# A helical minibinder for ribosomal protein uL24

The starting design is a 90-residue minibinder that lays two helices across large ribosomal subunit protein uL24 from Methanococcus maripaludis.

Starting design: MSELMRIFNAYSEAFMEALRTADSEDEYEFYREQLDKFRSLLRYMRRESRGDRELQAEIRYALRELRRYRRMLRRERREFRRRERRRRRQ

Target: MVLTNSKQPRKQRKALYNAPLHLRNSVMAAMLSKELKEKFNKNSLPVKKGDTVKVLRGNFKGIEGEVSKVDYAGYKIIVEGVVNKKQDGTETAYPIHPSNVMITKLDESDEKRFKNSSN

Binder helix 1 runs from target Tyr17, past target Tyr75 and His97, to target Arg57. Helix 2 returns alongside it, setting Phe30 against target Ala29 to Met31 and ending over target Leu23 and Leu16. All structures here are computed, and each change in binding reflects how a prediction model rates the interface, not a measurement.

Each candidate is compared with the parent sequence, the best design so far. Residues belong to the binder unless marked as the target's.

## The paired helices

Problem: What follows from Glu13→Phe in helix 1 and Lys37→Phe in helix 2?

Solution: Predicted affinity is about the same, so neither is kept. Phe37 still rests against target Ser26 but cannot make lysine's hydrogen bond to target Ser44. Phe13 only grazes target His97, so its ring finds little to cover.

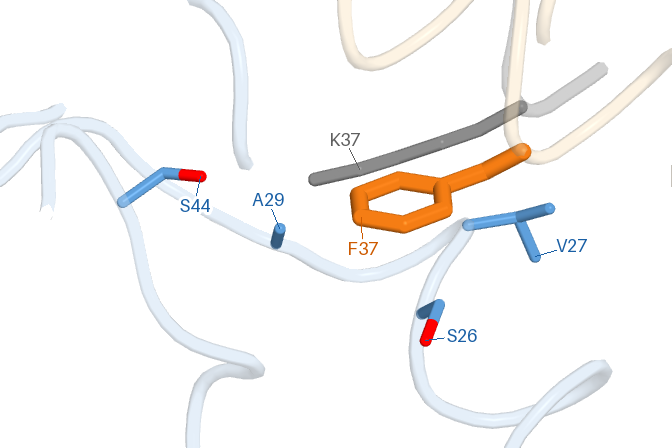
Lys37→Phe is shown with the old side chain gray, the new one orange, and target Ser26, Val27, Ala29 and Ser44 blue. In every panel, a dashed line is a polar contact in that particular model; the text follows the consensus of the predictions, so the two can differ.

Problem: How does a candidate fare with Gln34→Asn in helix 2 and Ser49→Thr in the following loop?

Solution: It is a comparable predicted binder, and the parent sequence stays. The shorter Asn34 loses the hydrogen bond to the backbone of target Val27, while Thr49 gains contact with target Leu16. These changes may offset each other.

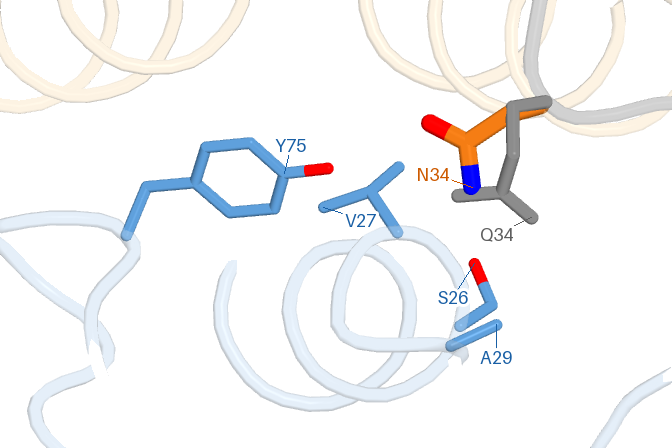
Gln34→Asn is shown beside target Ser26, Val27, Ala29 and Tyr75.

Problem: What does Ala14→Gly in helix 1 do alone?

Solution: Predicted binding hardly changes, and the candidate is set aside. Alanine's packing against target His97 gives way to a backbone hydrogen bond with target Ser99, apparently an even trade.

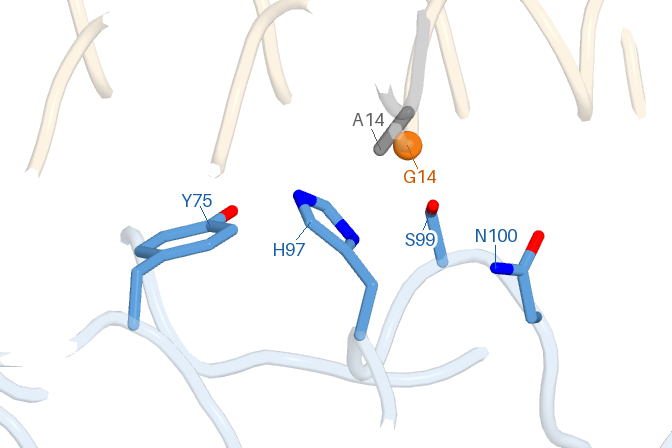
Ala14→Gly is shown with target Tyr75, His97, Ser99 and Asn100.

Problem: What happens when helix 1 takes both Ala14→Asp and Glu17→Asp?

Solution: Predicted affinity stays roughly level, so neither carries forward. Asp14 keeps contact with target His97 and adds a hydrogen bond to target Ser99. However, the shorter Asp17 scarcely reaches target Arg57, and Thr21 loses its hydrogen bond to that arginine as the binder shifts.

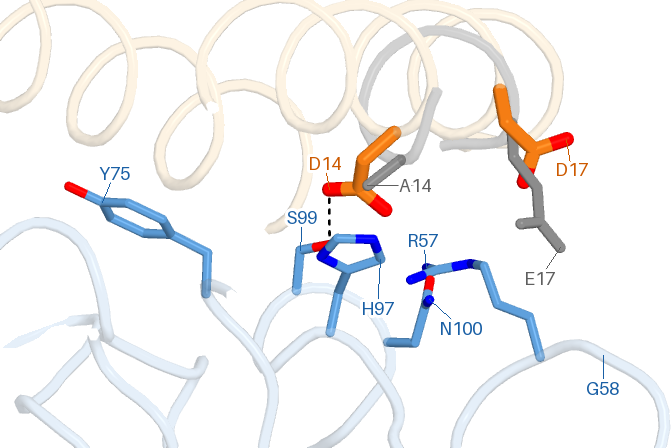
Ala14→Asp and Glu17→Asp are shown near target Arg57, His97, Ser99 and Asn100.

Problem: How do Tyr11→Glu in helix 1 and Met45→Leu in helix 2 affect the design?

Solution: Little change in binding is expected, and the parent sequence stands. Position 11 exchanges ring packing against target Tyr75 for a hydrogen bond to target His97. Leu45 preserves methionine's hydrophobic contact with target Leu16 and also meets target Ala15.

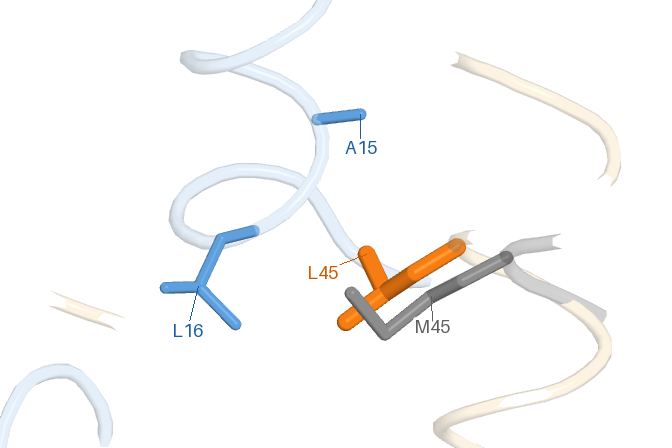
Met45→Leu is shown against target Ala15 and Leu16.

## Around target Arg57, His97 and Asn100

Problem: What comes of Ala18→Gly and Thr21→Gly, late in helix 1?

Solution: Predicted affinity increases, and this candidate becomes the parent sequence. Position 18 still only brushes target Arg57, and position 21 loses its hydrogen bond to it. Elsewhere, Glu17 gains a hydrogen bond to target Asn100 and Phe38 meets target Val27. Glycine usually destabilizes helices, but here the pair may let neighbouring residues settle better.

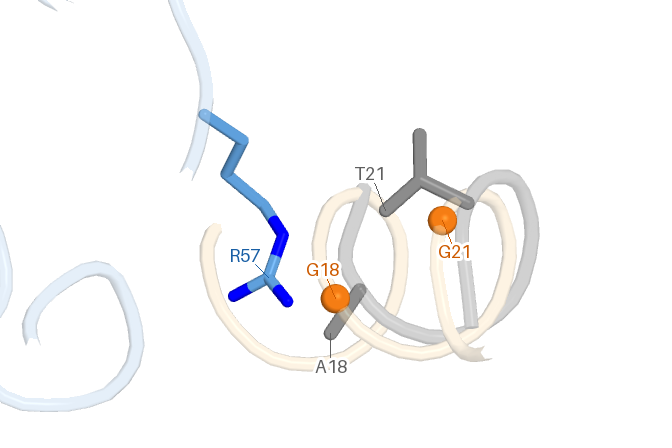
Ala18→Gly and Thr21→Gly are shown beside target Arg57.

Problem: What is the effect of Glu17→Lys in helix 1 with Asp26→Gln early in helix 2?

Solution: The candidate is a similar predicted binder and is not kept. Lys17 still lies against target Arg57 but loses the bond to target Asn100. Gln26 gives up a salt bridge with target Lys37 and adds hydrogen bonds to target Asn43 and the backbone of target Leu32, which may compensate.

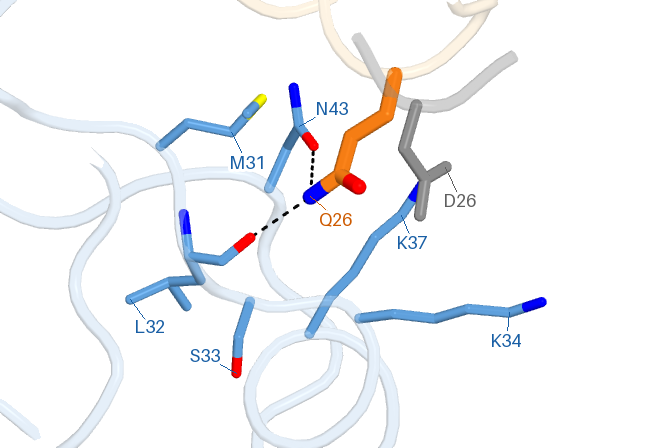
Asp26→Gln is shown among target Met31, Leu32, Lys37 and Asn43.

Problem: How does the design respond to Glu3→Trp and Ala14→Asn, both in helix 1?

Solution: The pair is expected to hurt binding and is dropped. Trp3 forfeits a salt bridge with target Arg24 and only skims target Ala73. Asn14 adds a hydrogen bond to target Ser99, but Glu17 and Tyr31 lose their hydrogen bonds nearby. Either substitution could be responsible.

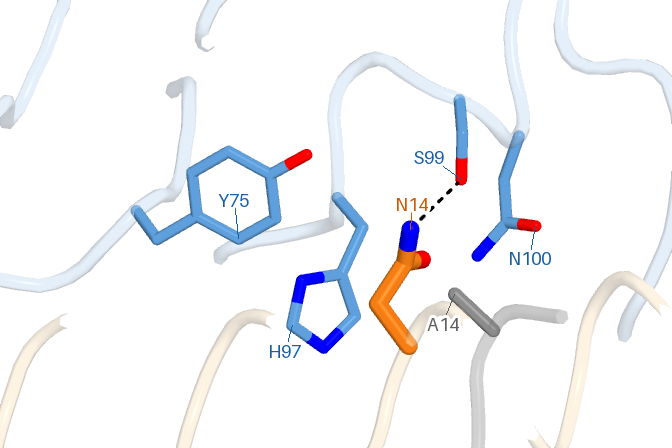
Ala14→Asn is shown with target Tyr75, His97, Ser99 and Asn100.

Problem: What results from an aromatic substitution in each helix, Glu17→Tyr and Gln34→Trp?

Solution: Predicted affinity decreases, so the parent sequence remains. Tyr17 touches target Asn100 without glutamate's hydrogen bond. Trp34 keeps the bond to the backbone of target Val27 and reaches target Tyr75, but Phe38 and Tyr44 lose some packing. The added bulk may disturb the fit.

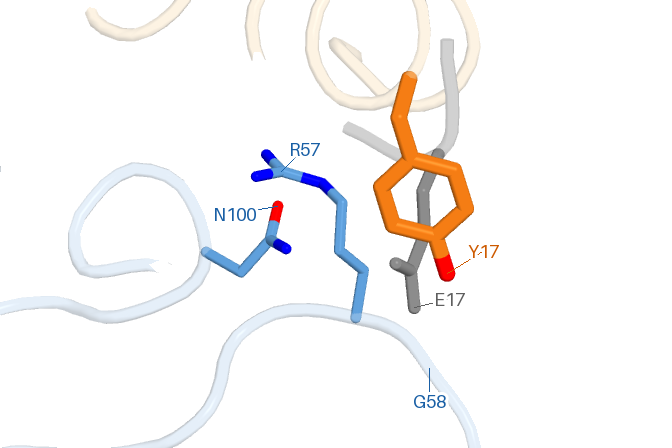
Glu17→Tyr is shown near target Arg57, Gly58 and Asn100.

## The hydrophobic faces and their polar borders

Problem: What does Tyr11→Leu do in the middle of helix 1?

Solution: This is probably a poorer predicted binder, and Tyr11 stays. Leucine contacts target Tyr75 as tyrosine does, but Gln34 loses its bond to the backbone of target Val27. The local contacts do not explain the result, and an earlier candidate tolerates losing this ring.

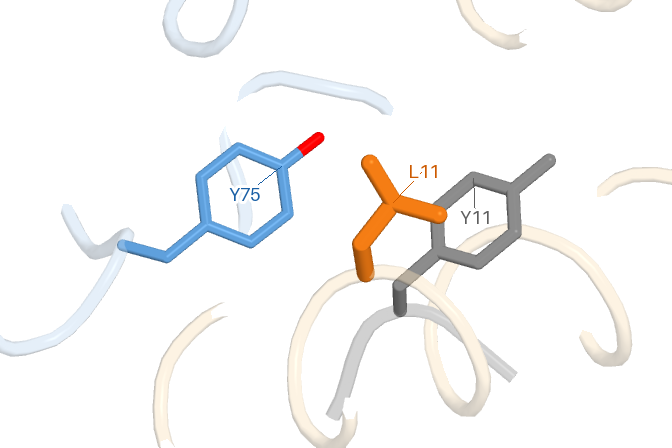
Tyr11→Leu is shown against target Tyr75.

Problem: How does Leu41→Ile in helix 2 compare?

Solution: It gives a better predicted binder, which becomes the parent sequence. Leucine contacts target Leu23, whereas isoleucine also meets target His22. The binder repositions, bringing Ile7 onto target Leu23 and Tyr75. Branching nearer the backbone seems to suit this target helix.

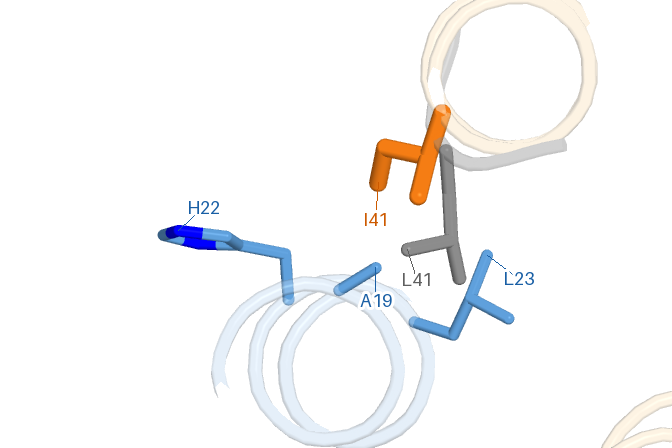
Leu41→Ile is shown with target Ala19, His22 and Leu23, with the old binder overlaid on the new pose.

Problem: What happens with Ala14→Asp and Gly21→Ser in helix 1?

Solution: Predicted affinity is essentially unchanged, and neither is retained. Asp14 adds hydrogen bonds to target His97 and Ser99, and Ser21 adds one to target Arg57. Glu17 meanwhile loses hold of target Asn100, so polar contacts may simply be redistributed.

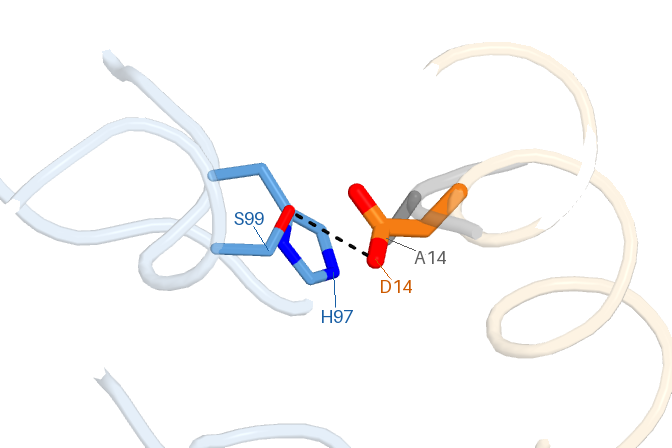
Ala14→Asp is shown beside target His97 and Ser99.

Problem: What does the charge reversal Glu33→Arg do in helix 2?

Solution: It is expected to hurt binding, so Glu33 stays. Glutamate packs against target Asn43 and hydrogen-bonds to it, while arginine makes only glancing contact with target Asn43 and Asn119. The site may prefer a shorter side chain that accepts hydrogen bonds.

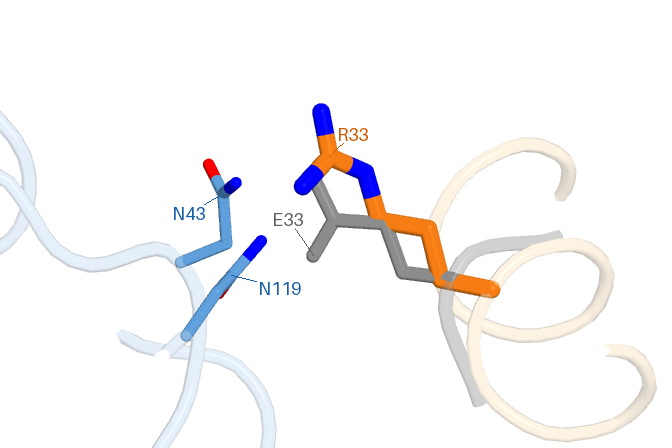
Glu33→Arg is shown with target Asn43 and Asn119.

Problem: How does Glu48→Met fare at the end of helix 2?

Solution: Predicted affinity probably decreases, and the parent sequence stands. Glutamate has no consistent partner here, whereas methionine lies against target Arg13 and Leu16. These added contacts do not account for the likely decline.

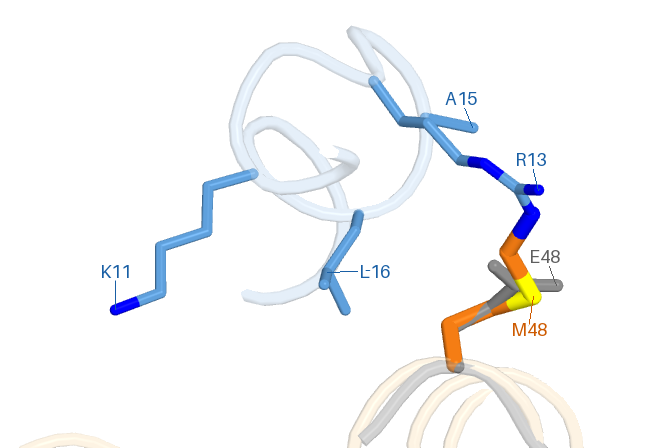
Glu48→Met is shown near target Lys11, Arg13, Ala15 and Leu16.

Problem: What follows from Ile7→Gly and Glu17→Asp in helix 1?

Solution: The candidate is a far poorer predicted binder and is discarded. Gly7 gives up isoleucine's packing against target Pro20, Leu23 and Tyr75, Asp17 loses the bond to target Asn100, and the binder shifts. Lost hydrophobic packing is a plausible cause, since an earlier candidate tolerates Asp17, but neither substitution is tested alone.

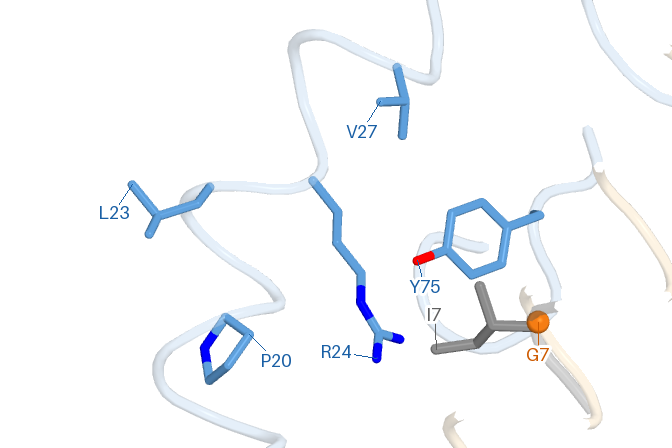
Ile7→Gly is shown among target Pro20, Leu23, Arg24, Val27 and Tyr75.

Problem: What does Ala14→Gly do alongside Glu65→Met in helix 3?

Solution: Together they are expected to help binding, and both are kept. Gly14 again exchanges contact with target His97 for a backbone hydrogen bond to target Ser99, and Glu13 gains a salt bridge with target Lys76. Position 65 has no lasting target contact before or after. Ala14→Gly alone is neutral in the starting design, so the gain may depend on Met65 or on the intervening substitutions.

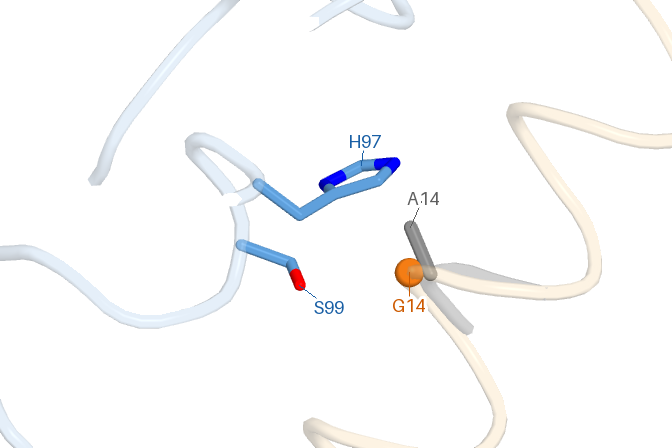
Ala14→Gly is shown beside target His97 and Ser99.

## The whole interface

The best design carries Ala14→Gly, Ala18→Gly, Thr21→Gly, Leu41→Ile and Glu65→Met. It is a far better predicted binder than the start, with a confidently modelled interface.

Final design: MSELMRIFNAYSEGFMEGLRGADSEDEYEFYREQLDKFRSILRYMRRESRGDRELQAEIRYALRMLRRYRRMLRRERREFRRRERRRRRQ

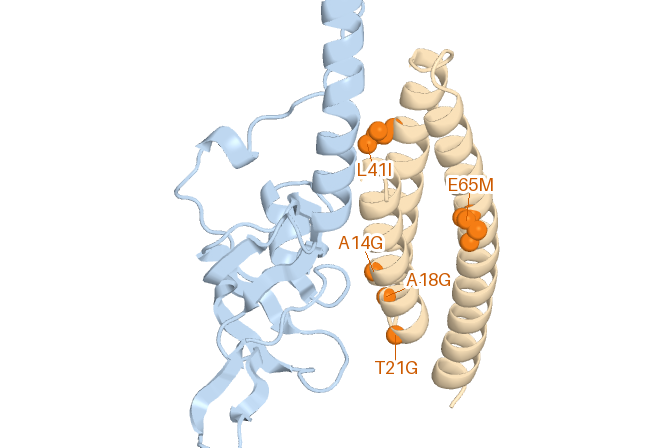
The final complex is shown with the target pale blue, the binder pale orange, and side chains that differ from the start as orange spheres.

The predictions favor hydrophobic cover for the target surface from Leu16 to Val27, supplied by Ile7, Phe38, Tyr44, Met45 and, at position 41, isoleucine over leucine. Aromatic Phe30 covers the target strand from Ala29 to Met31.

Around this packing, the favored design places acidic side chains: Glu3, Glu13, Asp26 and Glu27 pair with target Arg24, Lys76, Lys37 and Arg57, respectively, while Glu17 and Glu33 hydrogen-bond to target Asn100 and Asn43. Tyr31 bonds to target Arg57 and Ser99. Glycine is favored at positions 14, 18 and 21, though only in the combinations tried.

The predictions argue against arginine at 33, probably against leucine at 11 and methionine at 48, and against the pairs Trp3 with Asn14, Tyr17 with Trp34 and especially Gly7 with Asp17. Extra bulk or an extra hydrogen bond does not reliably raise predicted affinity for this target.